Designing a minibinder for Photobacterium methionine sulfoxide reductase A

The target is methionine sulfoxide reductase A from Photobacterium: MSLKIKCEHMELTDLIKAVVSDYIEKMMVIDPEFKHLHVDIIKEDTGYAVDLNMDTEVFHKVSAKAHNVNLEECIKEAFFHFEKVVEKKAAHQ

The starting binder is: QQQQQKKGNDIEFNFDPLYKVLKKLRIIYEKKFEEIIKENGGGGSTREAIALYARYRYAMKTLLRFFLFNPDANIEDLYRLLEILLDKFDDQ

A model of the two together, with the target as the first chain:
């Protein structure tokens, strides 16, 4: 299992780690055996972009994206989109 | 024995030590949950089960944050933290 956090045009801060860790904990409740999570965070002229790419044992490859002027809300939004994808896949099992 | 590797603005974590400790935590949680259900004739104490789940979630979050913020920690440090957290399971 691996976690990679990549920040472009900005520093990777303890705040980013803290916010991401809250959502990783939620993900471990849903699928405790995820294999890879890649979090790409990009500072843009007028906000941020967050791109999540995940391999899980149960749902295989899942991805989600978000854009927001606020970094924490951007991360939250990306993980919220991911949760919706996972919930949809779980309903079809 | 570093559990993470930093490369410029990239951080990669090897979750294998954390995963082993979290798996042990999950097994203990499930065992305690079954004890609650069995003790109450299969109906279960909703209040007791909710409290146990909250402690399980708290323990999971605590281990994860410890792993992410302490790059020099090893699996023995994670197990030591788990033991502390499990003592709180028994203090209900």
């Amino acid at each position: 299992m691996s976690l990679k956090i990549k920040c472009e045009h900005m520093e990777l801060t303890d705040l980013i780690k803290a916010v991401v860790s809250d959502y990783i904990e939620k993900m471990m409740v849903i699928d405790p055996e995820f294999k890879h999570l890649h979090v790409d965070i990009i500072k843009e002229d007028t906000g941020y972009a967050v791109d999540l790419n995940m391999d899980t044992e149960v749902f295989h490859k899942v991805s989600a994206k978000a854009h927001n002027v606020n970094l924490e809300e951007c991360i939250k939004e990306a993980f919220f989109h991911f949760e919706k994808v996972v919930e949809k896949k779980a309903a079809h099992q | 024995q570093q559990q993470q590797q930093k490369k410029g603005n990239d951080i990669e974590f090897n979750f294998d030590p954390l995963y082993k400790v979290l798996k042990k935590l999950r097994i203990i949680y499930e065992k305690k949950f079954e004890e609650i259900i069995k003790e109450n004739g299969g109906g279960g104490s909703t209040r007791e089960a909710i409290a146990l789940y909250a402690r399980y979630r708290y323990a999971m979050k605590t281990l994860l944050r410890f792993f992410l913020f302490n790059p020099d920690a090893n699996i023995e440090d994670l197990y030591r933290l788990l033991e502390i957290l499990l003592d709180k399971f028994d203090d209900q």

Nothing here is measured in an assay; all structures and effects on binding are a model's predictions.

The starting binder is the first working design. With I to V at position 11, would it lose grip on the target? No, its predicted grip stays about the same, and I11 remains. Valine is one carbon shorter, but it keeps the backbone hydrogen bond to target I5 and still reaches target L12.

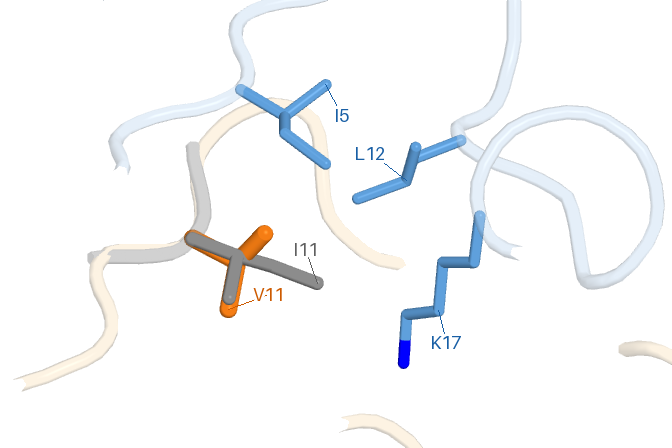
I to V at position 11, with the old side chain gray, the new one orange, and target I5, L12 and K17 blue. In every panel, a dashed line is a polar contact in that particular model; the text counts only contacts that most of the models share.

Is binding diminished by Q to E at position 4, D to N at 16, R to Q at 57 and R to W at 65? Yes, predicted binding is diminished, and the design is dropped. It has no reliable bound arrangement. Binder R57 and R65 ordinarily form salt bridges with target E25 and D22, so losing both charges is a plausible cause.

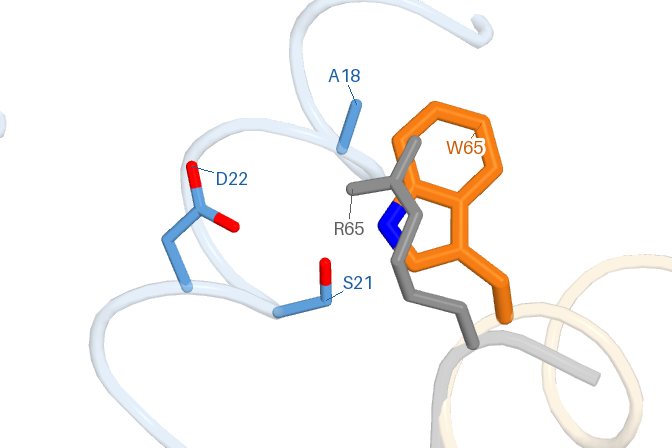
R to W at position 65, with target A18, S21 and D22.

Does R to Y at position 57 with M to A at 60 make a stronger binder, a weaker one, or no change? A weaker one, as modelled, so neither is kept. Its placement is uncertain, but tyrosine lacks the charge that pairs with target E25, and alanine is probably too short to cover target E25, M28 and V29 as methionine does.

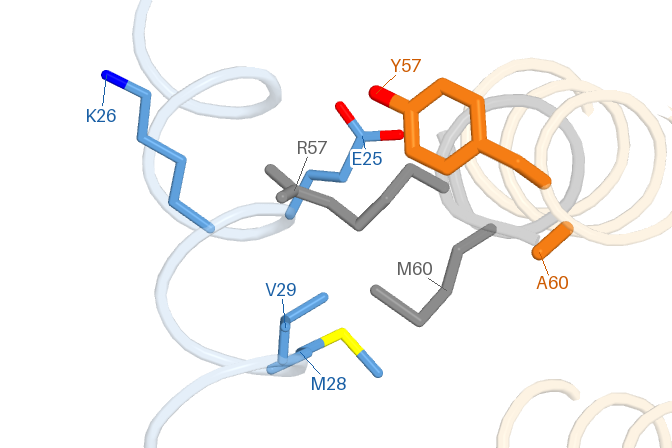
R to Y at position 57 and M to A at 60, with target E25, K26, M28 and V29.

Consider L to I at position 68. Does it raise, lower or preserve binding? It raises predicted binding, giving a new working design. On the binder's second helix, leucine meets target S21, whereas isoleucine also meets K17. Binder I11 gains contact with target I5 too. Branching nearer the backbone seems to fit this surface better.

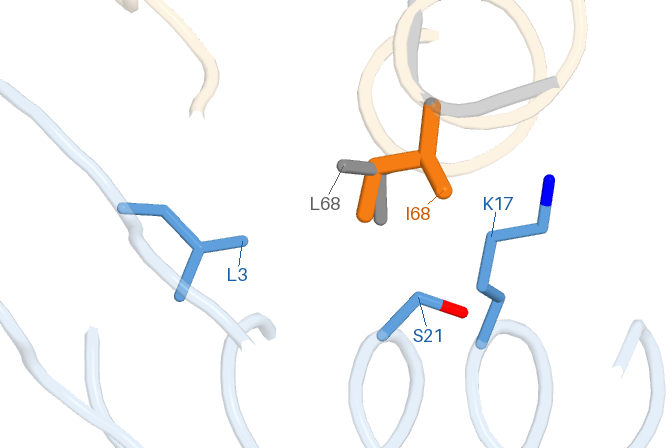
L to I at position 68, with target L3, K17 and S21.

True or false: F to Y at position 13 with N to D at 14 binds less tightly than the working design? False; it is predicted to bind more tightly, and both carry forward. Binder Y13 keeps the backbone pairing and packing with target L3, and position 14 still only grazes target M1. Binder Y19 loses a hydrogen bond to target E33, and I68 loses target S21, so the contacts do not explain the gain.

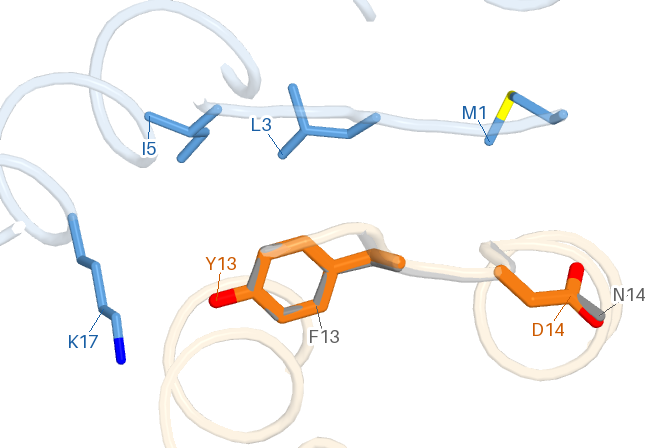
F to Y at position 13 and N to D at 14, with target M1, L3, I5 and K17.

Would F to Y at both positions 15 and 69 loosen the binder's grip? Yes, its computed grip loosens, and both phenylalanines stay. Binder Y15 trades target L3 for S2, while Y69 gains a hydrogen bond to the backbone of target D14 but loses A18. Binder I11 also parts from target I5. The added hydroxyls may cost more in nonpolar packing than they return.

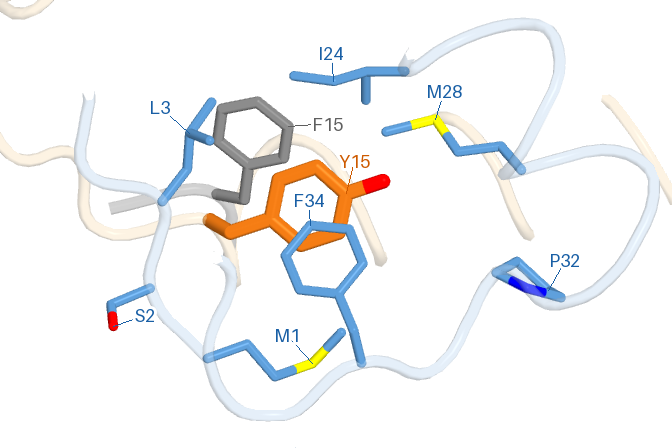
F to Y at position 15, with target M1, S2, L3, I24, M28, P32 and F34.

Is binding diminished by Y to M at position 19 with D to E at 87? No, it is predicted to be about the same, and the working design stands. Methionine rests against target M1 as tyrosine does, and position 87 has no lasting contact either way.

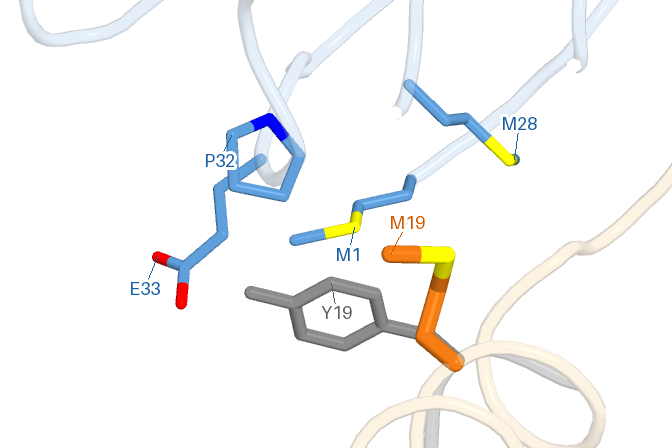
Y to M at position 19, with target M1, M28, P32 and E33.

Where does Y to H at position 13 with F to Y at 69 belong: stronger, weaker or unchanged? Much weaker, by prediction, and it is discarded. No dependable complex emerges. Since the earlier design with Y69 still docks, suspicion falls on histidine, a smaller, more polar partner for target L3, though its effect is not isolated.

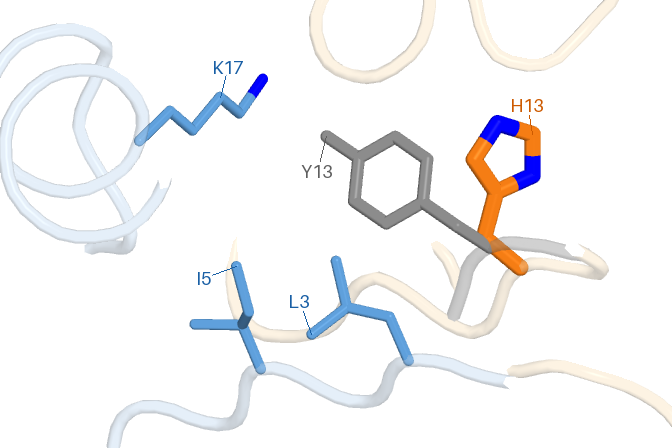
Y to H at position 13, with target L3, I5 and K17.

Take N to L at position 9 with R to M at 57. Is binding raised, lowered or preserved? Predicted binding is lowered, and neither is adopted. Binder L9 keeps its backbone bond to target C7 but no longer packs against it. M57 retains target V29 but cannot form the salt bridge to E25. A new contact between binder F15 and target I24 apparently does not compensate.

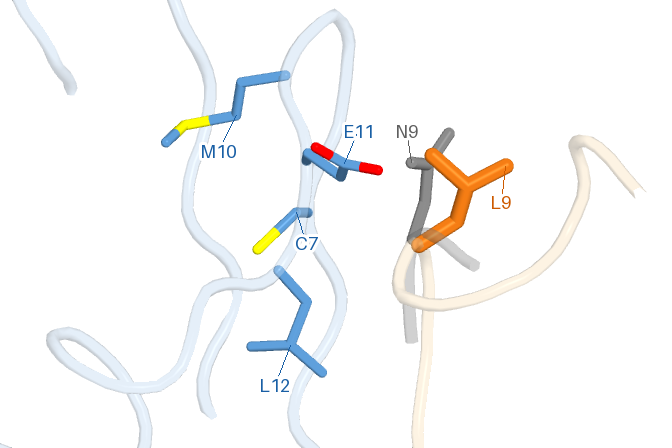
N to L at position 9, with target C7, M10, E11 and L12.

True or false: F to I at position 15 with K to R at 23 weakens binding? False; modelled binding is tighter, and this becomes the working design. Binder I15 keeps target M1 and F34, giving up L3 and M28 while adding S2. R23 forms a salt bridge with target E33, where lysine has no steady partner. Binder D16 also settles against target M1, and I68 against target L3 and S21. The charge pair and the repacking may both help.

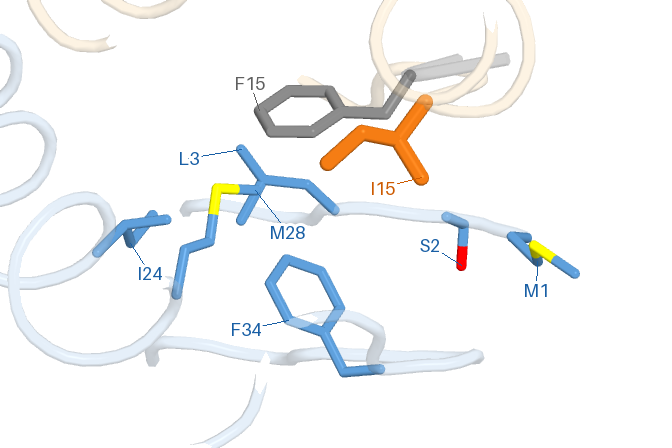
F to I at position 15, with target M1, S2, L3, I24, M28 and F34.

With D to E at position 10 and I to V at 11, would the binder lose grip? No, the expected grip is much the same, and neither is taken up. Either acid lies against target K6, and valine keeps the strand pairing while adding a side-chain contact with target I5.

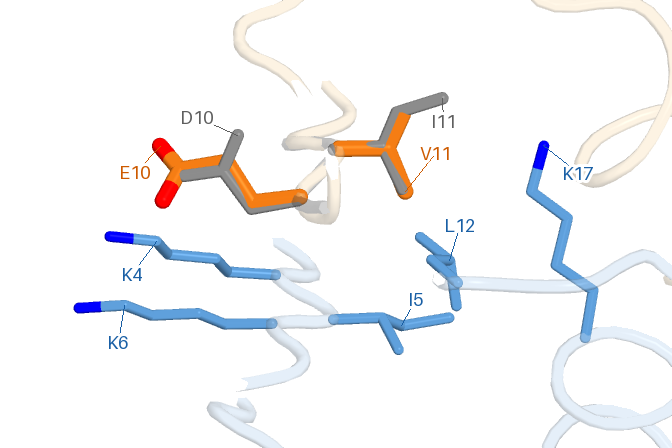
D to E at position 10 and I to V at 11, with target K4, I5, K6, L12 and K17.

Is binding diminished by G to M at position 8 with R to K at 57? Yes, in the prediction it is, so both are set aside. Position 8 loses its backbone hydrogen bond to target L12. Lysine only brushes target E25, without arginine's salt bridge or its contact with target V29, suggesting that positive charge alone is not enough here.

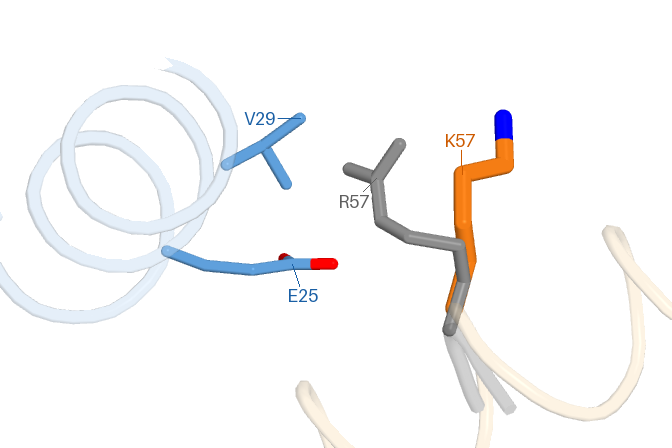
R to K at position 57, with target E25 and V29.

Stronger, weaker or unchanged: which describes N to Y at position 9 with R to V at 23? Weaker, as computed, and the working design stays. Binder Y9 reaches target E11, but V23 gives up the salt bridge to target E33. Despite some new packing elsewhere, binder Y19 loses target F34 and D16 loses target M1, so the first helix may be less well anchored.

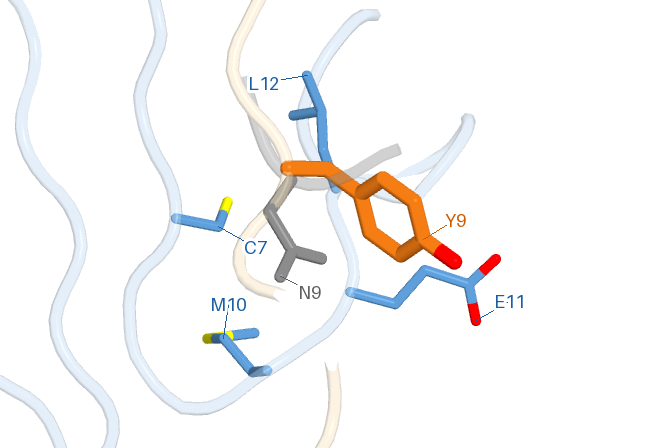
N to Y at position 9, with target C7, M10, E11 and L12.

Consider I to V at position 11 with L to K at 18. Does the pair raise, lower or preserve binding? It lowers predicted binding sharply and is rejected. The model cannot place this binder reliably. Valine makes little difference in earlier designs, which points to lysine. Binder L18 hardly reaches target M28, so a charge there may instead disturb the binder's own packing.

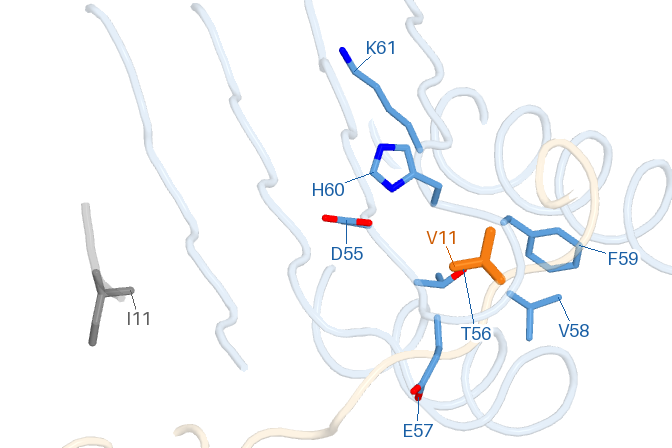
I to V at position 11, overlaid on the earlier design's pose, with target D55 through K61.

True or false: combining I to V at position 11, I to M at 15, G to S at 44 and F to L at 69 gives looser binding? False; predicted binding is tighter, and all four enter the working design. Flexible M15 adds target L3 to its contacts, V11 behaves like isoleucine, and S44 stays off the interface. L69 keeps target D14 and K17 but loses A18, while binder Y19 and L22 lose packing on target F34 and M28, respectively. Methionine's reach is one possible explanation, but it is not tested alone.

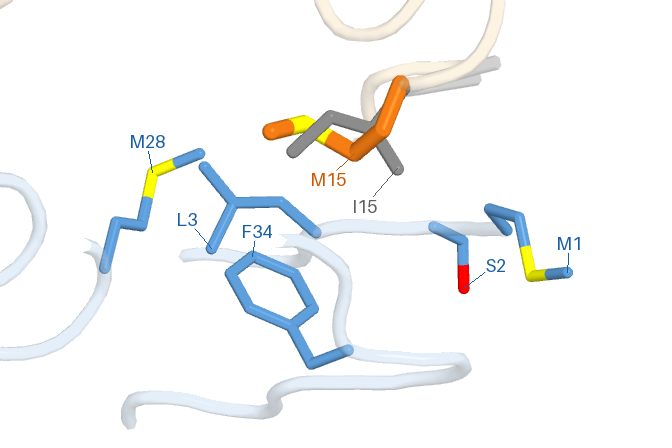
I to M at position 15, with target M1, S2, L3, M28 and F34.

Would D to F at position 16 with R to Q at 23 cost the binder grip? Yes, its modelled grip loosens, and neither is retained. Phenylalanine only skims target M1, against which aspartate packs, and neutral glutamine loses the salt bridge to target E33. Either loss could matter.

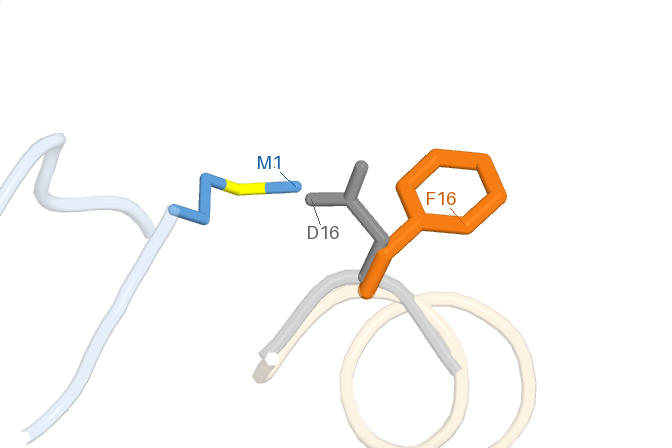
D to F at position 16, with target M1.

Is binding diminished by Y to V at position 53 with I to Y at 68? Yes, predicted binding is greatly diminished, and the design is dropped. With no trustworthy complex, the cause is uncertain. Binder Y53 only grazes target V29, whereas I68 sits against target L3, K17 and S21, where a bulky ring may not fit.

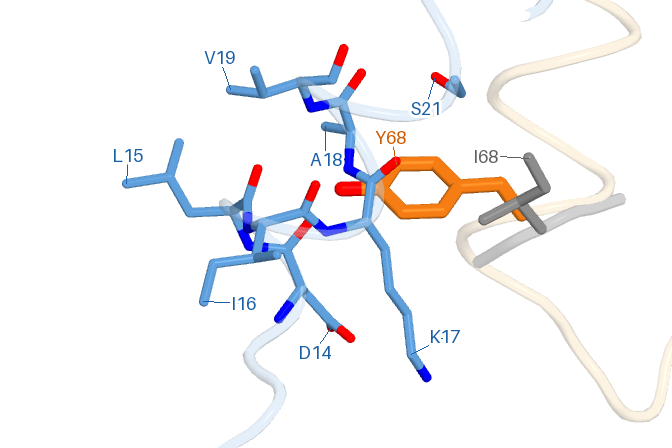
I to Y at position 68, overlaid on the earlier design's pose, with target D14 through V19 and S21.

Does I to M at position 50 with M to L at 60 count as stronger, weaker or unchanged? Essentially unchanged in predicted binding, so neither is kept. Position 50 remains out of contact, and leucine's closer packing against target E25 brings no evident benefit.

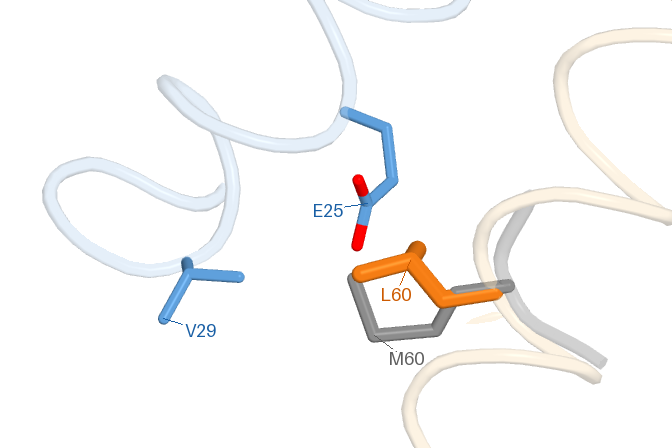
M to L at position 60, with target E25 and V29.

The best design overall, predicted to bind far better than the start, carries V11, Y13, D14, M15, R23, S44, I68 and L69: QQQQQKKGNDVEYDMDPLYKVLRKLRIIYEKKFEEIIKENGGGSSTREAIALYARYRYAMKTLLRFFILNPDANIEDLYRLLEILLDKFDDQ

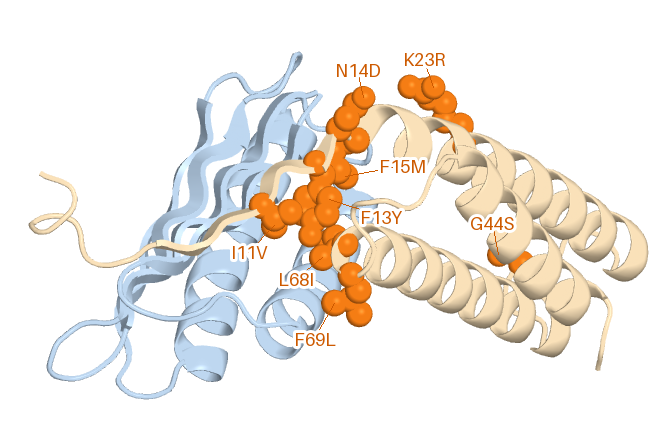
The final complex, with the target pale blue, the binder pale orange, and side chains that differ from the start as orange spheres.

The predictions favor a binder whose backbone at positions 9, 11, 13 and 15 pairs with target C7, I5, L3 and M1. Along this stretch they favor an acid at 10 beside the target's lysines, isoleucine or valine at 11, tyrosine at 13, and a nonpolar side chain such as methionine at 15. Against the target's helix, they favor L64, branched I68 and leucine or phenylalanine at 69. Arginines at 23, 57 and 65 complete the interface by pairing with target E33, E25 and D22.

The predictions disfavor designs that remove those arginines, even for lysine at 57, or that carry tyrosine at 15, 68 or 69, histidine at 13 or lysine at 18. Each of these warnings comes from replacements made together, so the blame on any single residue is an inference.